# Designing an antibody Fv against a pyridoxamine 5'-phosphate oxidase family protein

The target is a pyridoxamine 5'-phosphate oxidase family protein from Candidatus Kaiserbacteria bacterium.

Target sequence: MQNDELRTKVIAFLNAHRKAVFAILDVEGQPTTSLMLYAIDDDMTVYFGTRRSFSKYQHIIDHPVVSLSVIEEVLDPLKVVDIRGDVTEVPHDELDTVHTFFKTKNNSKYYVEGAEDFTMFKLVPHFVRWLDAESGDLQIIDLNIDAT

Starting Fv, numbered sequentially along each chain: VH: EVQLQESGPSLVKPSQTLSLTCSVTGDSITSASFSWIRKFPGNKLEYMGYILIYGTRYYHPSLKSRISITRDTSKNQHYLQLSSVTTEDTATYYCANAALSYWGEGTLVTVSA VL: DIVLTQSPATLSVTPGDSVSLSCRASQSIYKDLHWYQQKSHESPRLLIKYADKLESGIPSRFSGSGSGTDFTLSINSVETEDFGMYFCQQRLGTNVTFGGGTKLEIK

Here is the predicted structure of the unmutated complex.
Amino acid sequence: MQNDELRTKVIAFLNAHRKAVFAILDVEGQPTTSLMLYAIDDDMTVYFGTRRSFSKYQHIIDHPVVSLSVIEEVLDPLKVVDIRGDVTEVPHDELDTVHTFFKTKNNSKYYVEGAEDFTMFKLVPHFVRWLDAESGDLQIIDLNIDAT
Amino acid sequence: EVQLQESGPSLVKPSQTLSLTCSVTGDSITSASFSWIRKFPGNKLEYMGYILIYGTRYYHPSLKSRISITRDTSKNQHYLQLSSVTTEDTATYYCANAALSYWGEGTLVTVSA
Amino acid sequence: DIVLTQSPATLSVTPGDSVSLSCRASQSIYKDLHWYQQKSHESPRLLIKYADKLESGIPSRFSGSGSGTDFTLSINSVETEDFGMYFCQQRLGTNVTFGGGTKLEIK
Repeated sequence: MQNDELRTKVIAFLNAHRKAVFAILDVEGQPTTSLMLYAIDDDMTVYFGTRRSFSKYQHIIDHPVVSLSVIEEVLDPLKVVDIRGDVTEVPHDELDTVHTFFKTKNNSKYYVEGAEDFTMFKLVPHFVRWLDAESGDLQIIDLNIDAT
Repeated sequence: EVQLQESGPSLVKPSQTLSLTCSVTGDSITSASFSWIRKFPGNKLEYMGYILIYGTRYYHPSLKSRISITRDTSKNQHYLQLSSVTTEDTATYYCANAALSYWGEGTLVTVSA
Repeated sequence: DIVLTQSPATLSVTPGDSVSLSCRASQSIYKDLHWYQQKSHESPRLLIKYADKLESGIPSRFSGSGSGTDFTLSINSVETEDFGMYFCQQRLGTNVTFGGGTKLEIK
């Protein structure tokens, strides 16, 4: 499978889903997880919102690397995307634009909008893995994202 | 325990490129995200930028045309380059972790003809 | 850029006094305000993170308060080792800035 075909398939899968399990490091370097809403753009940049008062905000600022996993909920066929990369906070002057974009992709009651201390992060993917059992055999393929 | 140490020339001539190295010891594999900060005469601190574990960079807008932050993970080192320096770049330069909770000793760089 | 204004510029005290140092932000930074101490010939030392969280290993005579635009570092019963410079720092978004500092000196 060519990398461009895989990329298109991964982006379509990610756009068809709204939530992921995020893995981050706490202040002591221990892994911790949370279920979070996300949106992606055409470059596979992953956007997610939080509140500055949440412990996960401080953990991400202190250790700005995140992994996430998105899975087909019904597991028939099994499909999974795993992503890992650097995380940066969305600049304050871009927040409204990114927030508007996020809502076009993920308008859920679980989204943390309207809070006084609302902010957003973006994850630039470094590793992307596709797992697909649609053919009857599990395929595990790493996307080449460094082809620039 | 993470330890940071800056090294490089203490004197640089105007128009040259300032090049500094930050050496990191005692760090974990996942703690390769570091910042550069400088302190001017008169106690003004300026955040210069960072490099994250997978190479994502940020540079202060006033420095963007002159600054480069790079790293060599095999040597556990981070590098600062600042081109076209003037006497206004005279400062003590620090490296620090992303949280700014561990700082190096600092190195004074004087820009003088 | 978010401007942090520290006051006073210099604070002269006798050991044993209790003091408060002010940092005011040009716009709301919520609780994203951090305090550092820098003694002569030393690197900055983190004291307080996120307005009111004491960093591990920092004496309990240090405390922080505030949110929004107005923040305070308090030192209860100043000791001789506390004299030096104090800086506030914010990191709203990617735009990190520092205050101009307060010098704490012996009277």

All structures and outcomes here are computed predictions, and none has been measured in an experiment.

## The light-chain loops, CDR-H3 and CDR-H1

What does light D32N, in CDR-L1, do to the starting design, our first reference?

Prediction: It ranks about the same, so the reference stays. Light D32 forms a salt bridge with target R52, whereas the neutral asparagine only brushes target R52 and Y57. Meanwhile, light Y50 gains packing against target D62 and hydrogen bonds to D62 and the Q58 backbone. These gains may offset the lost charge pair.

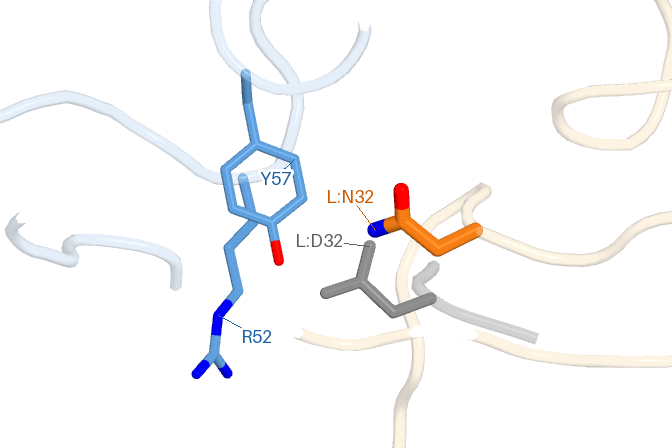
Light D32N is shown with the old side chain in gray, the new one in orange, and target R52 and Y57 in blue. Dashes in these pictures mark polar contacts in a single prediction; the discussion ignores those that don't recur across predictions.

How does light Y50I + light L92V, in CDR-L2 and CDR-L3, compare?

Prediction: The pair ranks worse and is dropped. Isoleucine still rests against target Q58, but valine only grazes target R52, where leucine reaches both R52 and H92. Light K53 loses its hydrogen bond to target Q58, while heavy S33 gains contact with target P64. The smaller side chains may cover this surface less well, though neither can be blamed alone.

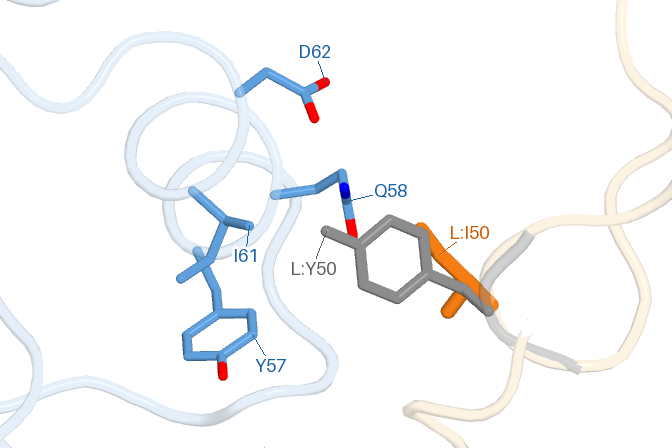
Light Y50I is shown with target Y57, Q58, I61 and D62.

What follows when heavy A98G removes a methyl group from CDR-H3?

Prediction: The variant is predicted to bind far more weakly, so alanine stays. Neither residue touches the target consistently here, yet the Fv shifts. Light Y30 leaves target D117, and the hydrogen bonds from light K53 to target Q58 and from the light G93 backbone to target E89 disappear. Glycine's flexibility may loosen a loop that helps position the light chain.

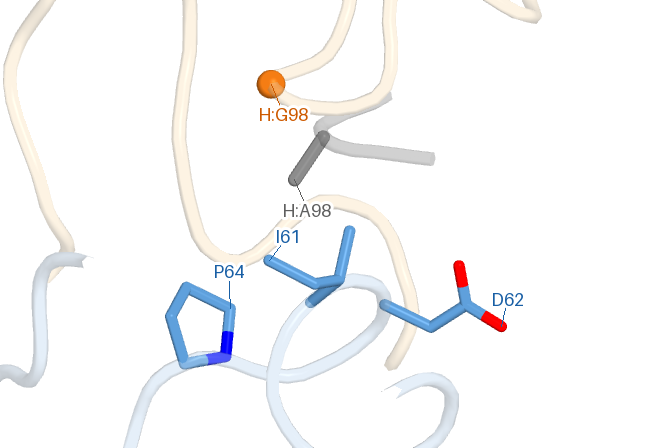
Heavy A98G appears beside target I61, D62 and P64.

What about light Y50N + light R91F, in CDR-L2 and CDR-L3?

Prediction: This ranks far worse and is discarded. In the reference, light Y50 lies against target Q58 and light R91 against target I61. The mutations trade a ring for a small amide and a flexible, charged side chain for a ring. The variant cannot be placed reliably on the target, so its contacts are unknown, as is each mutation's share of the harm.

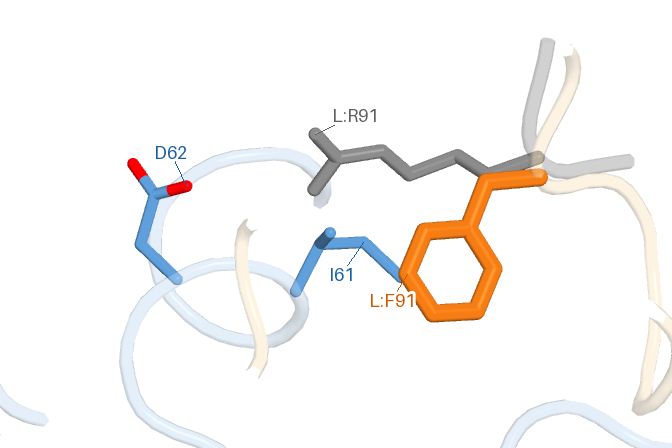
Light R91F is drawn with target I61 and D62.

How does heavy T30R, which adds a positive charge to CDR-H1, fare?

Prediction: The ranking is essentially unchanged, and threonine is retained. Neither side chain makes a lasting contact with the target, so the new charge appears to find no partner.

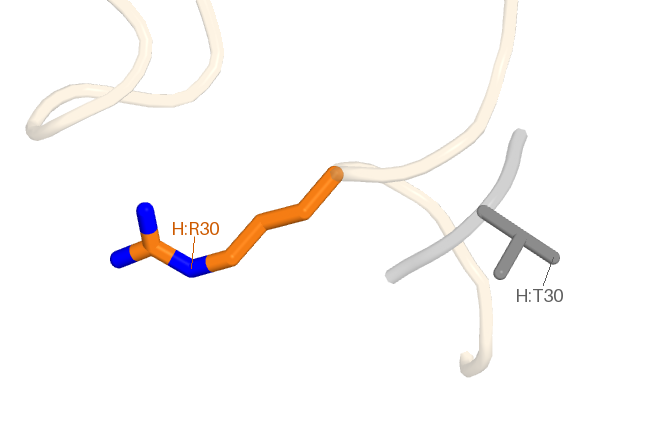
Heavy T30R is shown with the old binder laid onto the new pose and no target residue near enough to draw.

What comes of light Y30N + light G93E, in CDR-L1 and CDR-L3?

Prediction: Together they are expected to hurt, and the reference stands. Light Y30 lies against target R52, E116 and D117 and hydrogen-bonds to the E116 backbone, while asparagine only skims R52 and D117. Light E93 keeps glycine's backbone bond to target E89, adds packing against target P91 and H92, and bonds to the H92 backbone. Elsewhere, heavy T30 meets target H63 and light R91 leaves target I61. Losing the broad ring may outweigh the gains, or the added acid may be unwelcome near target E89; this trial cannot separate the two.

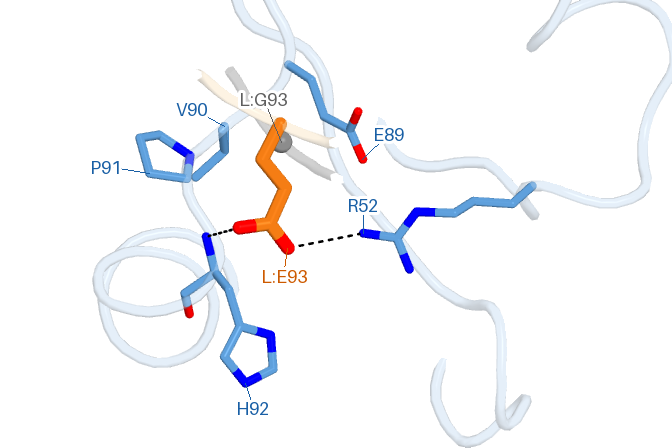
Light G93E appears with target R52, E89, V90, P91 and H92.

## Around CDR-H2

What happens with heavy I53Q + light D32N, which pairs a CDR-H2 mutation with the earlier CDR-L1 change?

Prediction: The pair ranks better and becomes the reference. Like isoleucine, heavy Q53 sits against target V65 and makes a backbone hydrogen bond to target D86. Light N32 gives up the salt bridge for glancing contact with target R52, Y57 and Q58, and light Y50 again gains its contacts with target D62 and the Q58 backbone. Light Y30 loses its packing against target E116, and light K53 its bond to target Q58.

Because light D32N alone makes little difference, the glutamine probably contributes, either by itself or in combination. A polar tip may suit a partly exposed site, but the contacts do not explain the gain.

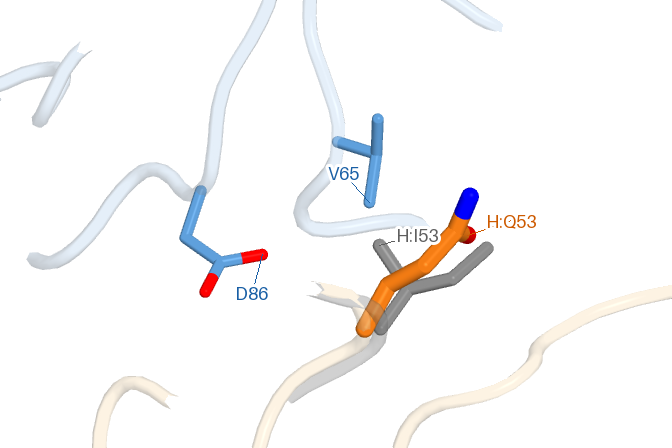
Heavy I53Q is shown next to target V65 and D86.

Two residues along the loop, what does heavy G55R do?

Prediction: It is predicted to bind more weakly and is not kept. Glycine makes a backbone hydrogen bond to target D86. Arginine loses that bond and hardly reaches the aspartate, forming no salt bridge despite the opposite charges. The loop may need a backbone shape that glycine adopts more easily.

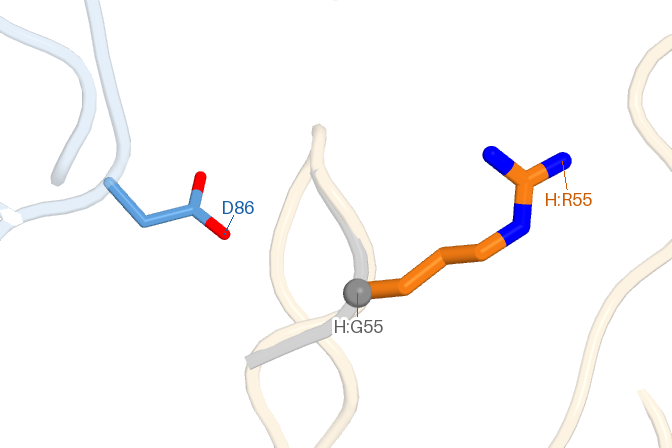
Heavy G55R is drawn beside target D86.

How does the design respond to heavy Y54I + light Y30W, in CDR-H2 and CDR-L1?

Prediction: It ranks far worse, so both tyrosines remain. Heavy Y54 spreads across target V65, R84, G85, D86 and H126, with a hydrogen bond to R84 and a backbone bond to D86. Light Y30 covers target R52 and D117. No dependable arrangement emerges for the variant. Branched isoleucine may be a poor substitute for a flat ring, or tryptophan may be too bulky, but neither effect is isolated.

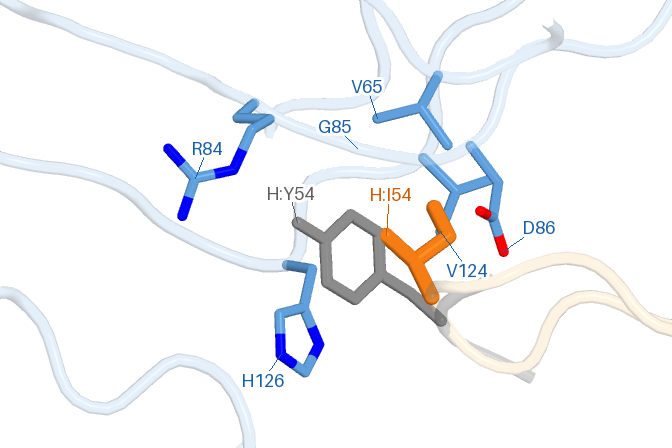
Heavy Y54I is laid onto the earlier design's pose, with target V65, R84, G85, D86, V124 and H126.

What if heavy Y54H puts a different ring at that position?

Prediction: This is expected to hurt greatly, and the reference holds. Histidine retains packing against target V65, G85, D86 and H126, keeps the backbone bond to D86 and adds a hydrogen bond to H126. However, it loses both packing and bonding with target R84. Heavy Q53 also loses its backbone bond to target D86, though light R91 gains a bond to the target I61 backbone. A ring alone seems insufficient, and tyrosine's reach and hydroxyl probably matter.

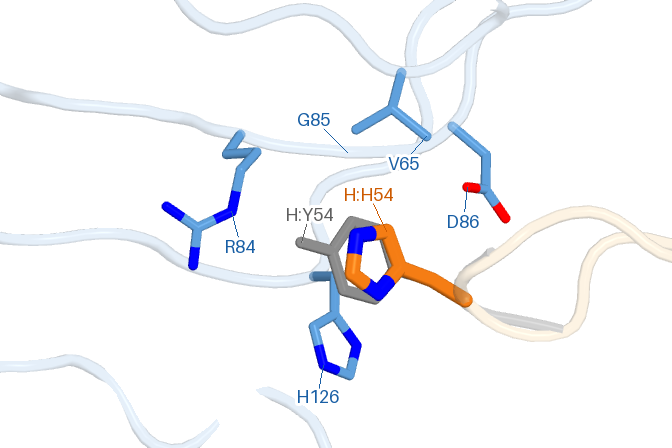
Heavy Y54H appears among target V65, R84, G85, D86 and H126.

What is the effect of heavy L52G, in the same loop?

Prediction: The design is predicted to bind much more weakly, and leucine stays. Leucine fits against target P64 and D86, while glycine keeps only faint contact with D86. Heavy S33 picks up contact with target P64, apparently too little to compensate. Removing the side chain probably leaves a gap and makes the loop more mobile.

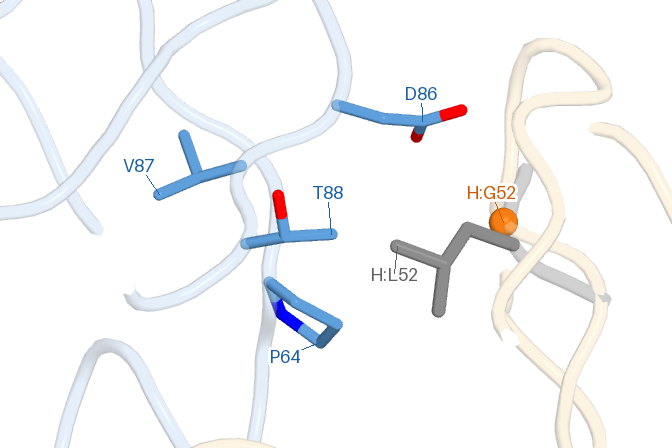
Heavy L52G is shown with target P64, D86, V87 and T88.

## Around CDR-L3

How does light G93D, which places an acid in CDR-L3, turn out?

Prediction: It ranks worse and is set aside. In the current reference, light G93 makes backbone hydrogen bonds to target Y57 and E89. Aspartate exchanges them for a salt bridge with target R52 and a bond to the target H92 backbone, and brings its negative charge close to target E89. Repulsion and the lost bonds plausibly cost more than the new contacts return.

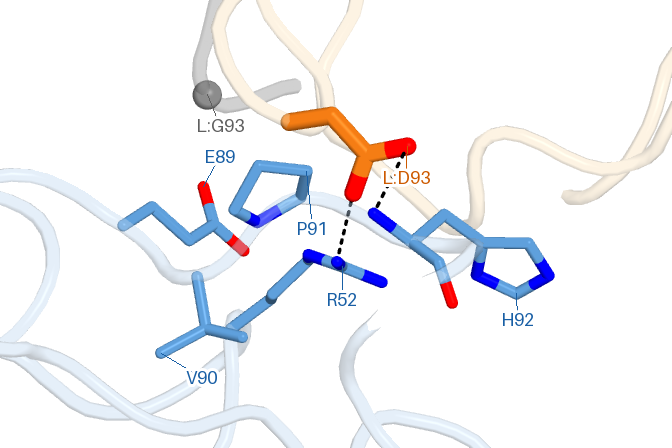
Light G93D is shown with target R52, E89, V90, P91 and H92, with the old binder laid onto the new pose.

And the neighbouring mutation, light T94N?

Prediction: It is expected to help, and it joins the reference. Neither threonine nor asparagine holds a steady contact with the target, and the only contact change is that light L92 stops packing against target Y57. An effect on loop shape is possible, but the contacts leave the improvement unexplained.

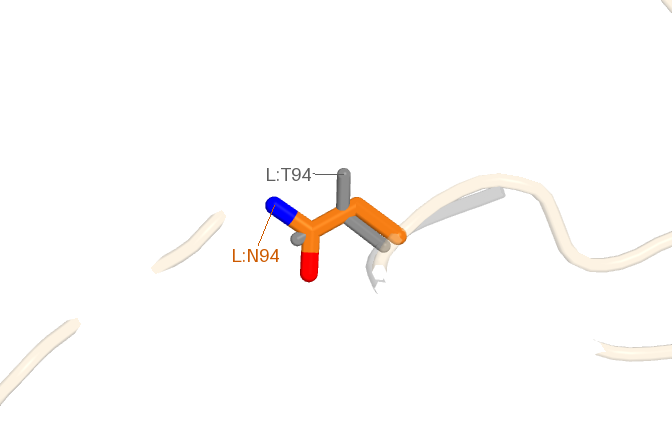
Light T94N appears with no target residue close enough to draw.

Where does heavy R57K + light N95D, in CDR-H2 and CDR-L3, land?

Prediction: It ranks about level with the reference and is not adopted. One mutation preserves a positive charge and the other adds a negative one, but neither position engages the target steadily before or after. Light N32 gains packing against target Y57 without evident benefit.

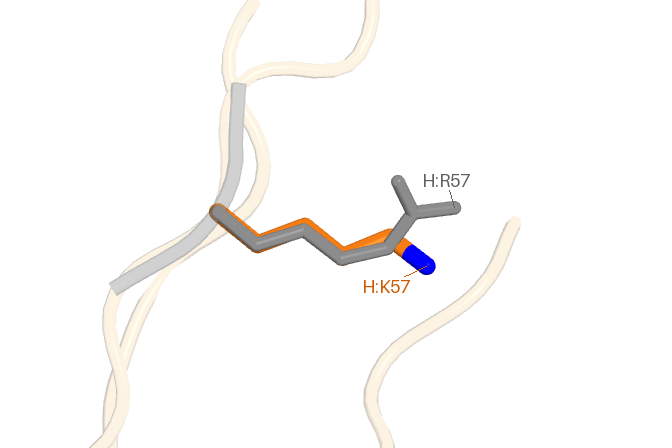
Heavy R57K is shown with no target residue within drawing distance.

## The whole interface

The best design carries heavy I53Q + light D32N + light T94N. It ranks far better than the start, and its interface is predicted with confidence.

Final Fv: VH: EVQLQESGPSLVKPSQTLSLTCSVTGDSITSASFSWIRKFPGNKLEYMGYILQYGTRYYHPSLKSRISITRDTSKNQHYLQLSSVTTEDTATYYCANAALSYWGEGTLVTVSA VL: DIVLTQSPATLSVTPGDSVSLSCRASQSIYKNLHWYQQKSHESPRLLIKYADKLESGIPSRFSGSGSGTDFTLSINSVETEDFGMYFCQQRLGNNVTFGGGTKLEIK

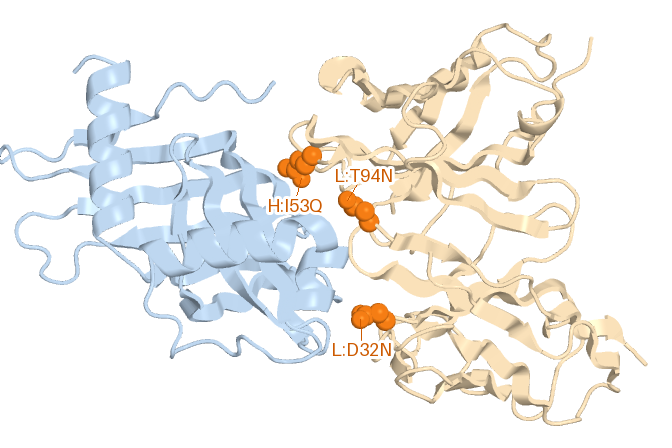
The final complex shows the target in pale blue, the binder in pale orange, and side chains that differ from the start as orange spheres.

On the heavy chain, the predictions favor a CDR-H2 fitted closely to the target strand around D86, with backbone hydrogen bonds from heavy Q53, Y54, G55 and T56. They prefer leucine's bulk at heavy 52 against target P64, tyrosine at heavy 54 reaching target R84, and glycine at heavy 55. Glutamine at heavy 53 is favored alongside light N32. In CDR-H3, the small side chains of heavy A98 and A99 meet target P64 and D62 in the final model.

On the light chain, the favored design keeps broad side chains on the target: light Y30 on target R52 and D117, light Y50 on target V27, Q58 and D62, light R91 on target I61, and light L92 on target R52. These four are only mutated in pairs, so their individual importance is uncertain. Neutral light N32 bonds to the target R52 backbone, and framework residue light K49, which no trial tests, forms a salt bridge with target E28. Glycine is preferred at light 93, with asparagine beside it at light 94.

The predictions argue against glycine at heavy 52 or 98, against replacing heavy Y54, and against trading the backbone bonds of heavy G55 or light G93 for a charged side chain. Overall, they favor close packing and backbone hydrogen bonds over added charge.